Nanobody design against ribosome-binding factor A

The target is ribosome-binding factor A from Bacteria candidate phyla.

Target sequence: MATNRIKQINALLQSQLSRLLLKELDFKEGIIATVIKVDTTKDLSICRVFLSVMPEKETRETLKFLRRNVVSLQMALNKKVFLRKTPKLVFLPYQETEEIRVEKLLEEL

Starting nanobody (numbered sequentially, like the target): DVQLVESGGGLVQPGGSLRLSCAASESTYSGRQRAWYRQGPGEQRELVAVIFKSGSTAYADSVKGRFTISRDNAKNMVYLLMSNLRPEDTAVYYCNRGYEDPWGQGTQVTVSS

Predicted structure:
Amino acid sequence: MATNRIKQINALLQSQLSRLLLKELDFKEGIIATVIKVDTTKDLSICRVFLSVMPEKETRETLKFLRRNVVSLQMALNKKVFLRKTPKLVFLPYQETEEIRVEKLLEEL
Amino acid sequence: DVQLVESGGGLVQPGGSLRLSCAASESTYSGRQRAWYRQGPGEQRELVAVIFKSGSTAYADSVKGRFTISRDNAKNMVYLLMSNLRPEDTAVYYCNRGYEDPWGQGTQVTVSS
């Protein structure tokens, strides 16, 4: 269960990351990478970034590209957000259907 | 294959300045992100500075306020102006696009009295 503060941090991080990916990085031609959601731990140590990549077959290589550029992205993010610490970014593919099912099951428990 | 040529290194005293240059063999590099990395003896390559596609910049904490990355799109050049140099800045300096290109030979910067 996320606190109100963590929800606000996630919204800020998602907005800034979406802008950075759109405006700042040189993705391979024809690739669209979209930040679907982020999930930051309460201690601000890790920010999980869930991505949708089009075309889907390019997902693995696009995640590799992002991971190779993670330090530059974290440096850019640190300039934009004024948190006690900037979390480490972890890039993951988004699987909407499975994530929704898991969340619904946990709510029913 | 894009060839990256680093230049401008040398021997300098502490407190001195150098300007490194990065030339790319293809004009398609104009307006794209570029970064400077450095590698000291026995160390892993570390990111020092980046200039993004938009022209915005970011720096490692160890060089903030002392180093400035810039570019000249007309000449297809990226520069690293290094001021107030310290012995710990001694390294081979490389430019690259986030490990996307083959590494050049780099340019040696030595800060010693």

Every structure and outcome here comes from computational prediction, and none was measured.

Trial 1. What happens with p.Ser56Tyr, in the binder's CDR2, where serine hydrogen-bonds to target Glu24? Result: Predicted binding is improved, and this design becomes the running best. Tyrosine gives up that bond but hydrogen-bonds to the backbone of target Ala76 and lies against Ala76, Lys79 and Lys80. Binder Phe52 also reaches target Leu25. The ring probably suits the methyl group and long lysine stems on this helical surface.

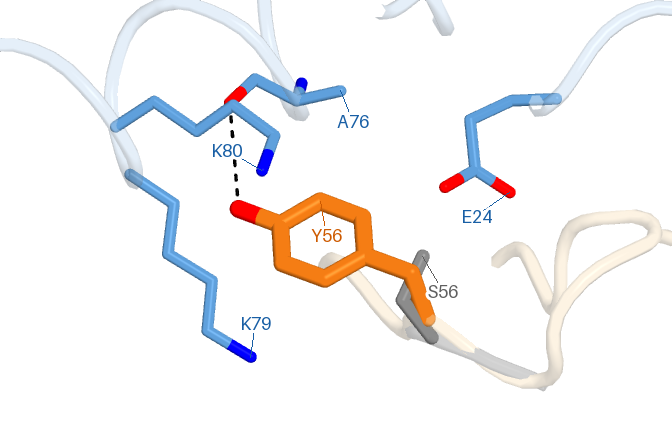
Close-up of p.Ser56Tyr with target Glu24, Ala76, Lys79 and Lys80, showing the old side chain in gray, the new one in orange and target residues in blue. Only one of the repeated predictions is pictured each time, with dashes for its possible hydrogen bonds; the text counts only contacts that most of the models share.

Trial 2. How does p.Gly98Trp fare in CDR3, where glycine only grazes target Arg68 and Asn69? Result: Predicted binding is about unchanged, so the running best stays. Tryptophan meets target Asp26, Phe65 and Asn69, and the backbone of binder Tyr99 bonds to Asn69. However, binder Gln33 loses its hydrogen bonds to target Asp26 and Asn69, and binder Val50 leaves target Ser72. The gains and losses may cancel.

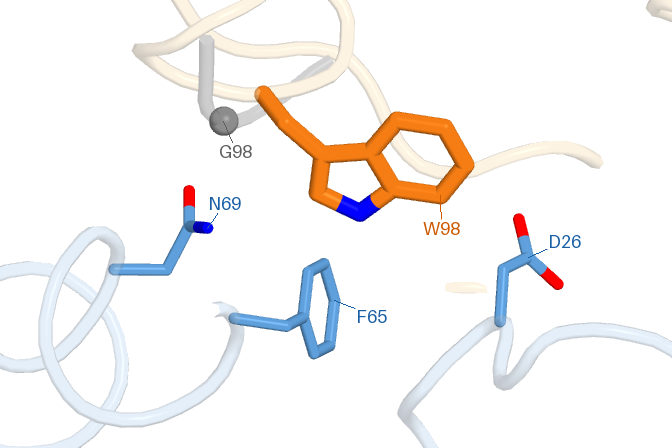
Close-up of p.Gly98Trp with target Asp26, Phe65 and Asn69.

Trial 3. What follows from p.Ser54Arg + p.Arg97Tyr? In CDR2, Ser54 hydrogen-bonds to target Glu24 through both backbone and side chain, while Arg97 in CDR3 just brushes target Asp26. Result: The modelled interaction is about as strong as before, and neither mutation is kept. Arg54 rests against target Lys23 and Glu24, retaining only the backbone bond, and Tyr97 has no lasting target contact. The effects of the two mutations cannot be separated.

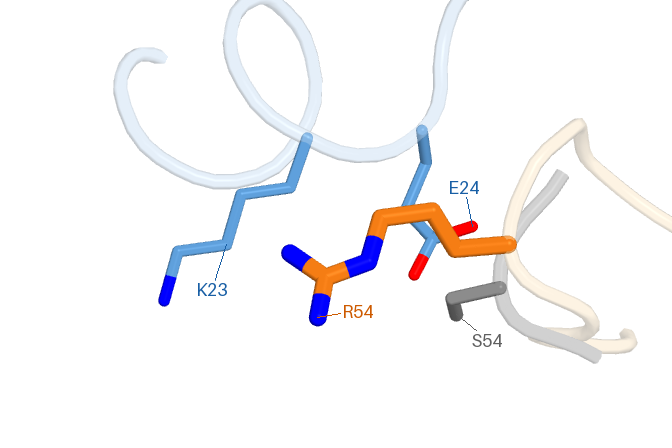
Close-up of p.Ser54Arg with target Lys23 and Glu24.

Trial 4. What does p.Tyr56His do, replacing the ring that contacts target Ala76, Lys79 and Lys80? Result: The modelled interaction gets weaker, and tyrosine stays. Histidine hydrogen-bonds to target Glu24, as serine did, but loses the helix contacts, while binder Phe52 lets go of target Leu25. The smaller ring apparently gains too little from Glu24 to compensate.

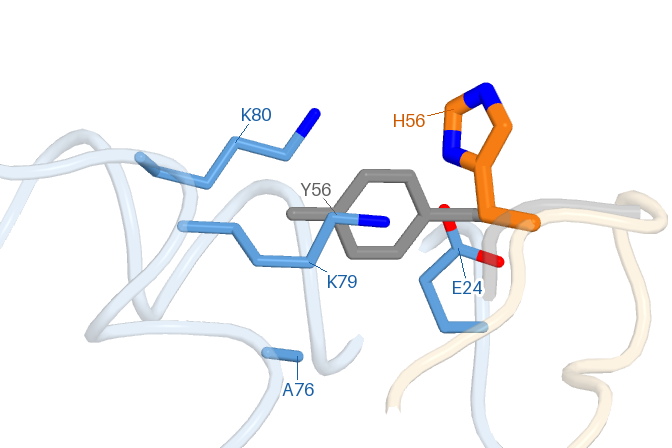
Close-up of p.Tyr56His with target Glu24, Ala76, Lys79 and Lys80.

Trial 5. What is the effect of p.Lys53Asn in CDR2, where lysine leans on target Glu24 and shares a backbone-to-backbone hydrogen bond with it? Result: This is a predicted loss, and the mutation is dropped. Asparagine still touches Glu24 and bonds to target Asp26, but the link between backbones disappears, as does the bond from binder Gln33 to Asp26. Losing that link, along with a positive charge near two acidic residues, may explain the decline.

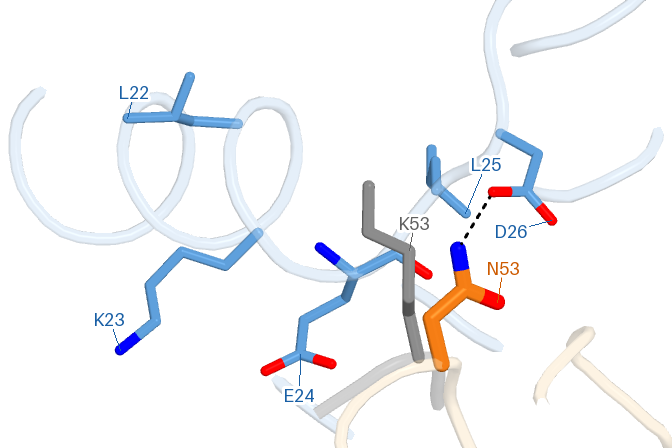
Close-up of p.Lys53Asn with target residues Leu22 through Asp26.

Trial 6. How does the design respond to p.Tyr99Asn in CDR3, where tyrosine makes only slight contact with target Arg68? Result: Predicted binding is improved, making this the running best. Asparagine settles against Arg68, and binder Lys53 gains a hydrogen bond to the backbone of target Leu25. Binder Gln33 loses its bond to target Asp26, and binder Glu100 leaves target Phe65. A compact polar residue may fit beside Arg68 more easily, though these mixed changes do not fully explain the gain.

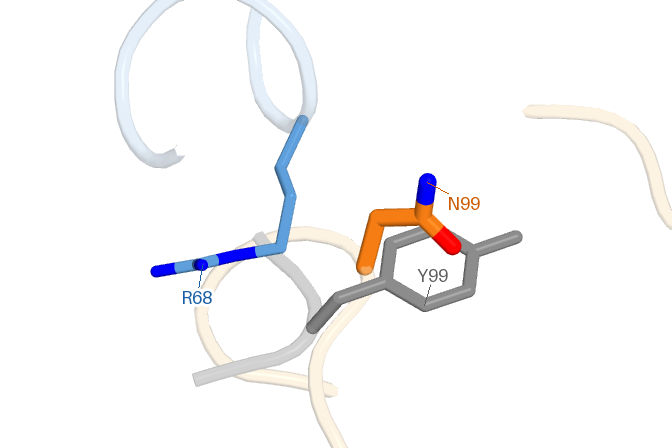
Close-up of p.Tyr99Asn with target Arg68.

Trial 7. What comes of p.Gly98Asn, at the glycine that skims target Arg68 and Asn69? Result: Predicted binding is essentially level, and the running best stands. Asn98 contacts target Phe65 and uses its backbone to hydrogen-bond to Arg68 and Asn69, while binder Asn99 bonds to the Arg68 backbone. Binder Gln33 loses its bond to Asn69, which may offset these additions.

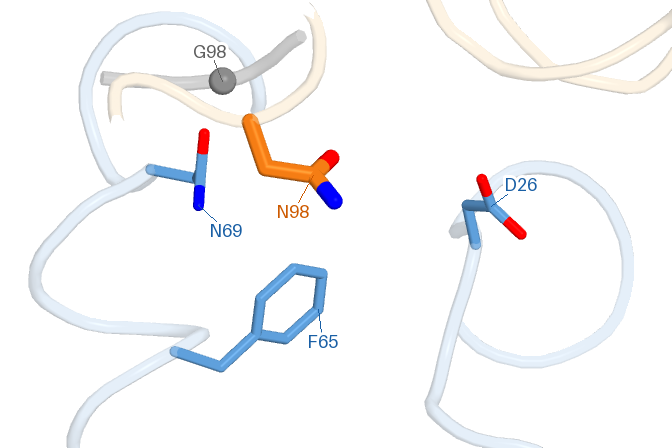
Close-up of p.Gly98Asn with target Asp26, Phe65 and Asn69.

Trial 8. What about p.Gln33Pro + p.Gly98Asn? Gln33 in CDR1 hydrogen-bonds to target Asn69, and Gly98 lightly touches target Arg68 and Asn69. Result: The pair brings a predicted gain, and both mutations enter the running best. Pro33 sits against target Asp26, Asn98 repeats its contacts from trial 7, and binder Asn99 bonds to Arg68 through both backbone and side chain. Binder Lys53 loses its bond to target Leu25.

Since Asn98 alone made little difference, proline supplies the advantage in this setting, although it is untested without Asn98. It may stiffen CDR1 and leave target Asn69 free for CDR3.

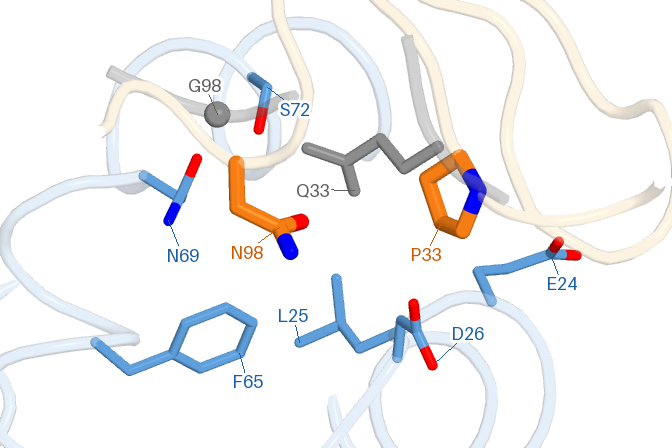
Close-up of p.Gln33Pro + p.Gly98Asn with target Glu24, Leu25, Asp26, Phe65, Asn69 and Ser72.

Trial 9. Where does p.Phe52Leu + p.Tyr59Trp lead? Both lie in CDR2, with Phe52 touching target Glu24, Leu25, Ser72 and Ala76, and Tyr59 at the edge of target Met75. Result: Predicted binding is reduced, so both are set aside. Leu52 retains only Glu24, while Trp59 reaches target Lys79. Losing the ring that spans the target's loop and helix is a plausible cause, but neither mutation is tested alone.

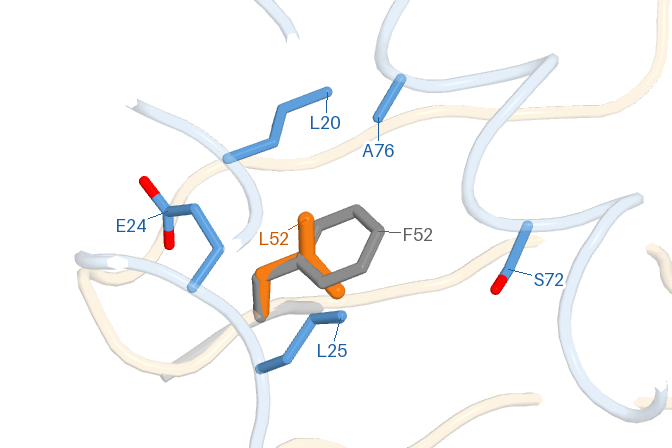
Close-up of p.Phe52Leu with target Leu20, Glu24, Leu25, Ser72 and Ala76.

Trial 10. What does p.Thr28Lys bring to CDR1, where threonine has no stable contact with the target? Result: There is no clear predicted gain or loss, and threonine remains. Lysine also stays clear of the target, so its charge probably has little to act on. Elsewhere, binder Thr57 adds a hydrogen bond to target Lys79.

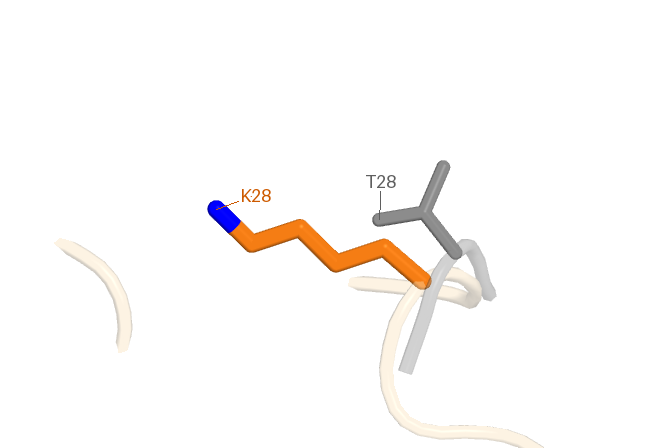
Close-up of p.Thr28Lys, with no target residue near enough to draw.

Trial 11. How does p.Ser30Ala compare, at another CDR1 position without a steady target partner? Result: The modelled interaction holds about even, and the mutation is not carried forward. Alanine finds no partner either, suggesting that the serine hydroxyl contributes little to the interface.

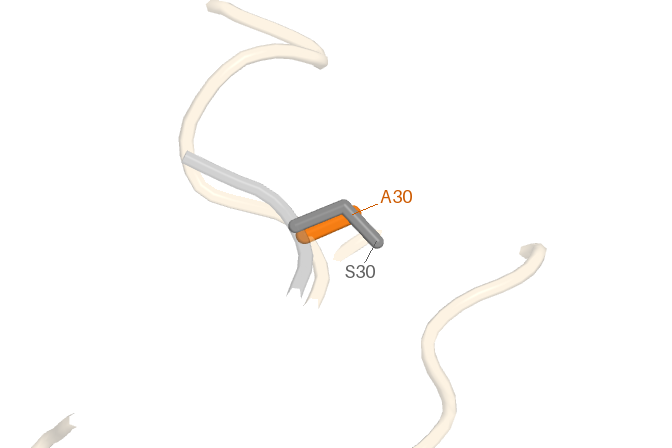
Close-up of p.Ser30Ala, with no target residue near enough to draw.

Trial 12. What happens with p.Arg32Asn in CDR1, where arginine lies against target Asp26 and forms a salt bridge with it? Result: Predicted binding stays much the same, and the running best keeps arginine. Asparagine preserves the contact without the salt bridge. That charge pair seems dispensable, perhaps because binder Arg97 also pairs with Asp26 in the running best.

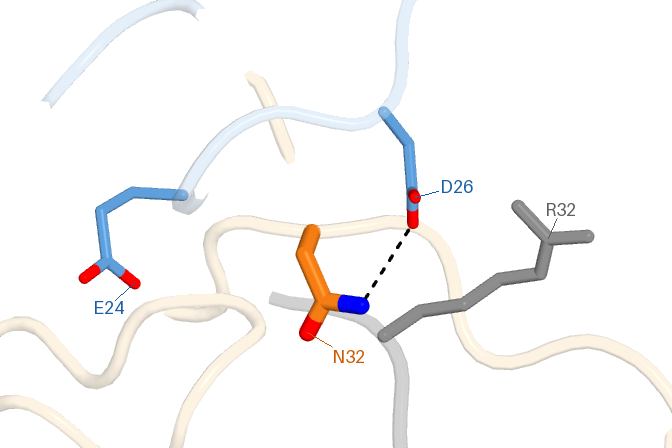
Close-up of p.Arg32Asn with target Glu24 and Asp26.

Trial 13. What is the outcome of p.Tyr56Glu, given tyrosine's contacts with target Ala76, Lys79 and Lys80? Result: Predicted binding is roughly unchanged, and tyrosine is retained. Glutamate leaves those residues and forms a salt bridge with target Arg19, despite coming near the like charge of target Glu24. The bridge may replace what the ring provided, an option that serine and histidine did not offer.

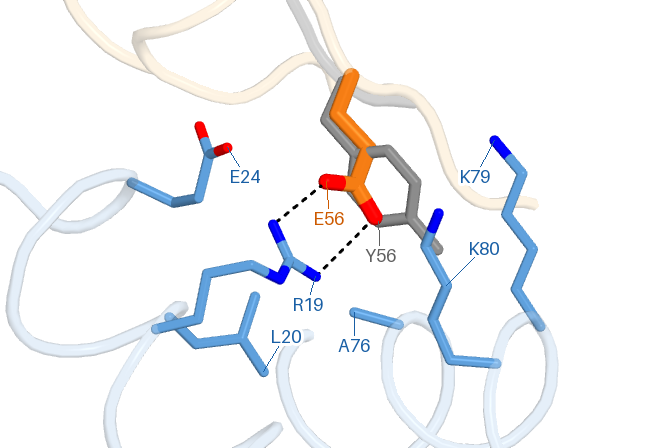
Close-up of p.Tyr56Glu with target Arg19, Glu24, Ala76, Lys79 and Lys80.

Trial 14. How does p.Ser54Tyr play out, where serine makes backbone and side-chain hydrogen bonds to target Glu24? Result: The modelled interaction gets much weaker, and serine stays. Tyrosine lies along target Lys23 and Glu24 and keeps only the backbone bond. Binder Lys53 trades its backbone-to-backbone link with Glu24 for a different hydrogen bond, and binder Phe52 loses target Leu25. Since arginine was tolerated here in trial 3, alongside another mutation, the likely problem is a rigid ring disturbing the loop rather than size alone.

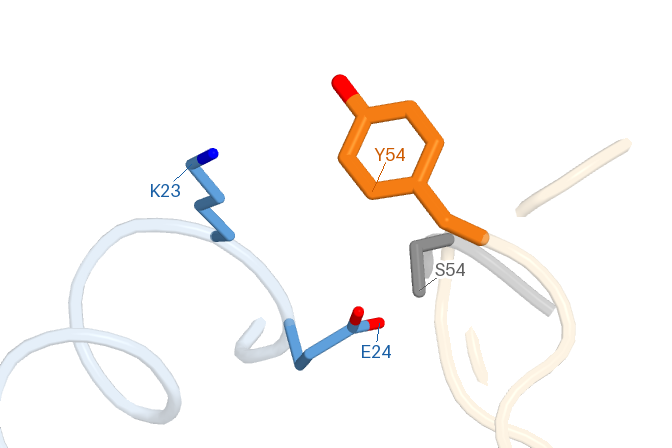
Close-up of p.Ser54Tyr with target Lys23 and Glu24.

Trial 15. What does p.Phe52Trp do at the ring touching target Glu24, Leu25, Ser72 and Ala76? Result: The predicted loss is large, and phenylalanine is kept. Tryptophan touches the same residues, but binder Lys53 loses its backbone-to-backbone bond with Glu24. The larger ring may wedge CDR2 out of position.

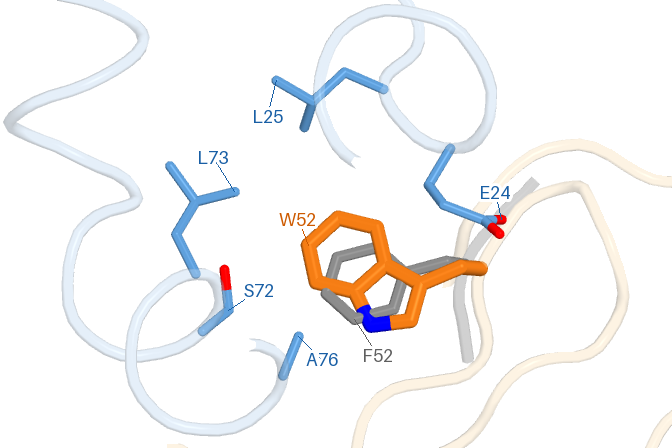
Close-up of p.Phe52Trp with target Glu24, Leu25, Ser72, Leu73 and Ala76.

Trial 16. What follows from p.Ser54Gln + p.Tyr56Pro, where Ser54 bonds to target Glu24 and Tyr56 covers target Ala76, Lys79 and Lys80? Result: Predicted binding is reduced, and the running best stands. Gln54 touches target Lys23 and Glu24, keeping only its backbone bond, and Pro56 touches just Glu24. Binder Lys53 adds a bond to Glu24. The lost serine bond and the lost helix contacts could each contribute.

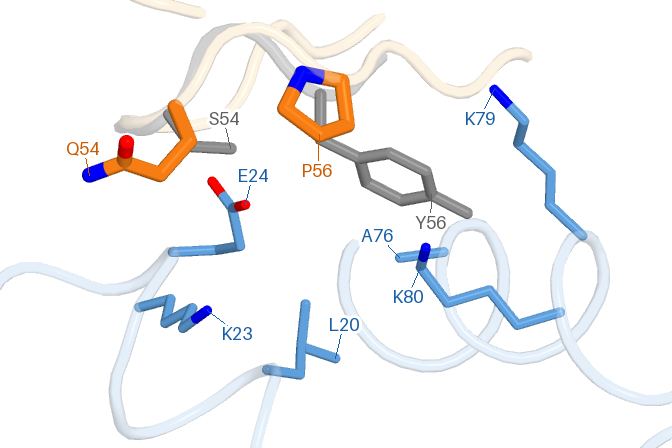
Close-up of p.Ser54Gln + p.Tyr56Pro with target Lys23, Glu24, Ala76, Lys79 and Lys80.

The best design overall comes from trial 8 and carries p.Gln33Pro + p.Ser56Tyr + p.Gly98Asn + p.Tyr99Asn. Its predicted binding is far better than that of the starting nanobody, and its interface is modelled with confidence.

Final sequence: DVQLVESGGGLVQPGGSLRLSCAASESTYSGRPRAWYRQGPGEQRELVAVIFKSGYTAYADSVKGRFTISRDNAKNMVYLLMSNLRPEDTAVYYCNRNNEDPWGQGTQVTVSS

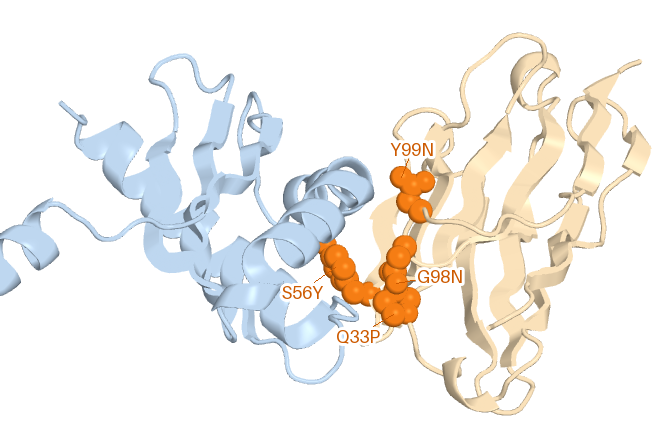
The final complex, with the target in pale blue, the binder in pale orange and side chains that differ from the start as orange spheres.

What does this target want from a binder? The predictions favor a CDR2 that fits closely around target Glu24, with phenylalanine at binder position 52, lysine at 53 and a small hydrogen-bonding serine at 54. At 56 they favor tyrosine against target Ala76, Lys79 and Lys80, though glutamate paired with target Arg19 does about as well. Binder Leu47, Val50 and Ala58, never varied, cover target Val71, Ser72 and Met75.

They also favor compact polar residues in CDR3, with Asn98 and Asn99 hydrogen-bonding around target Arg68 and Asn69, together with binder Pro33 against target Asp26. The substitutions tried at binder positions 28, 30 and 32 matter little.

The predictions argue most strongly against tryptophan at 52 and tyrosine at 54, and also against asparagine at 53 and histidine at 56. The first three all break the backbone link between binder residue 53 and target Glu24, so preserving that link appears more valuable than adding bulk nearby.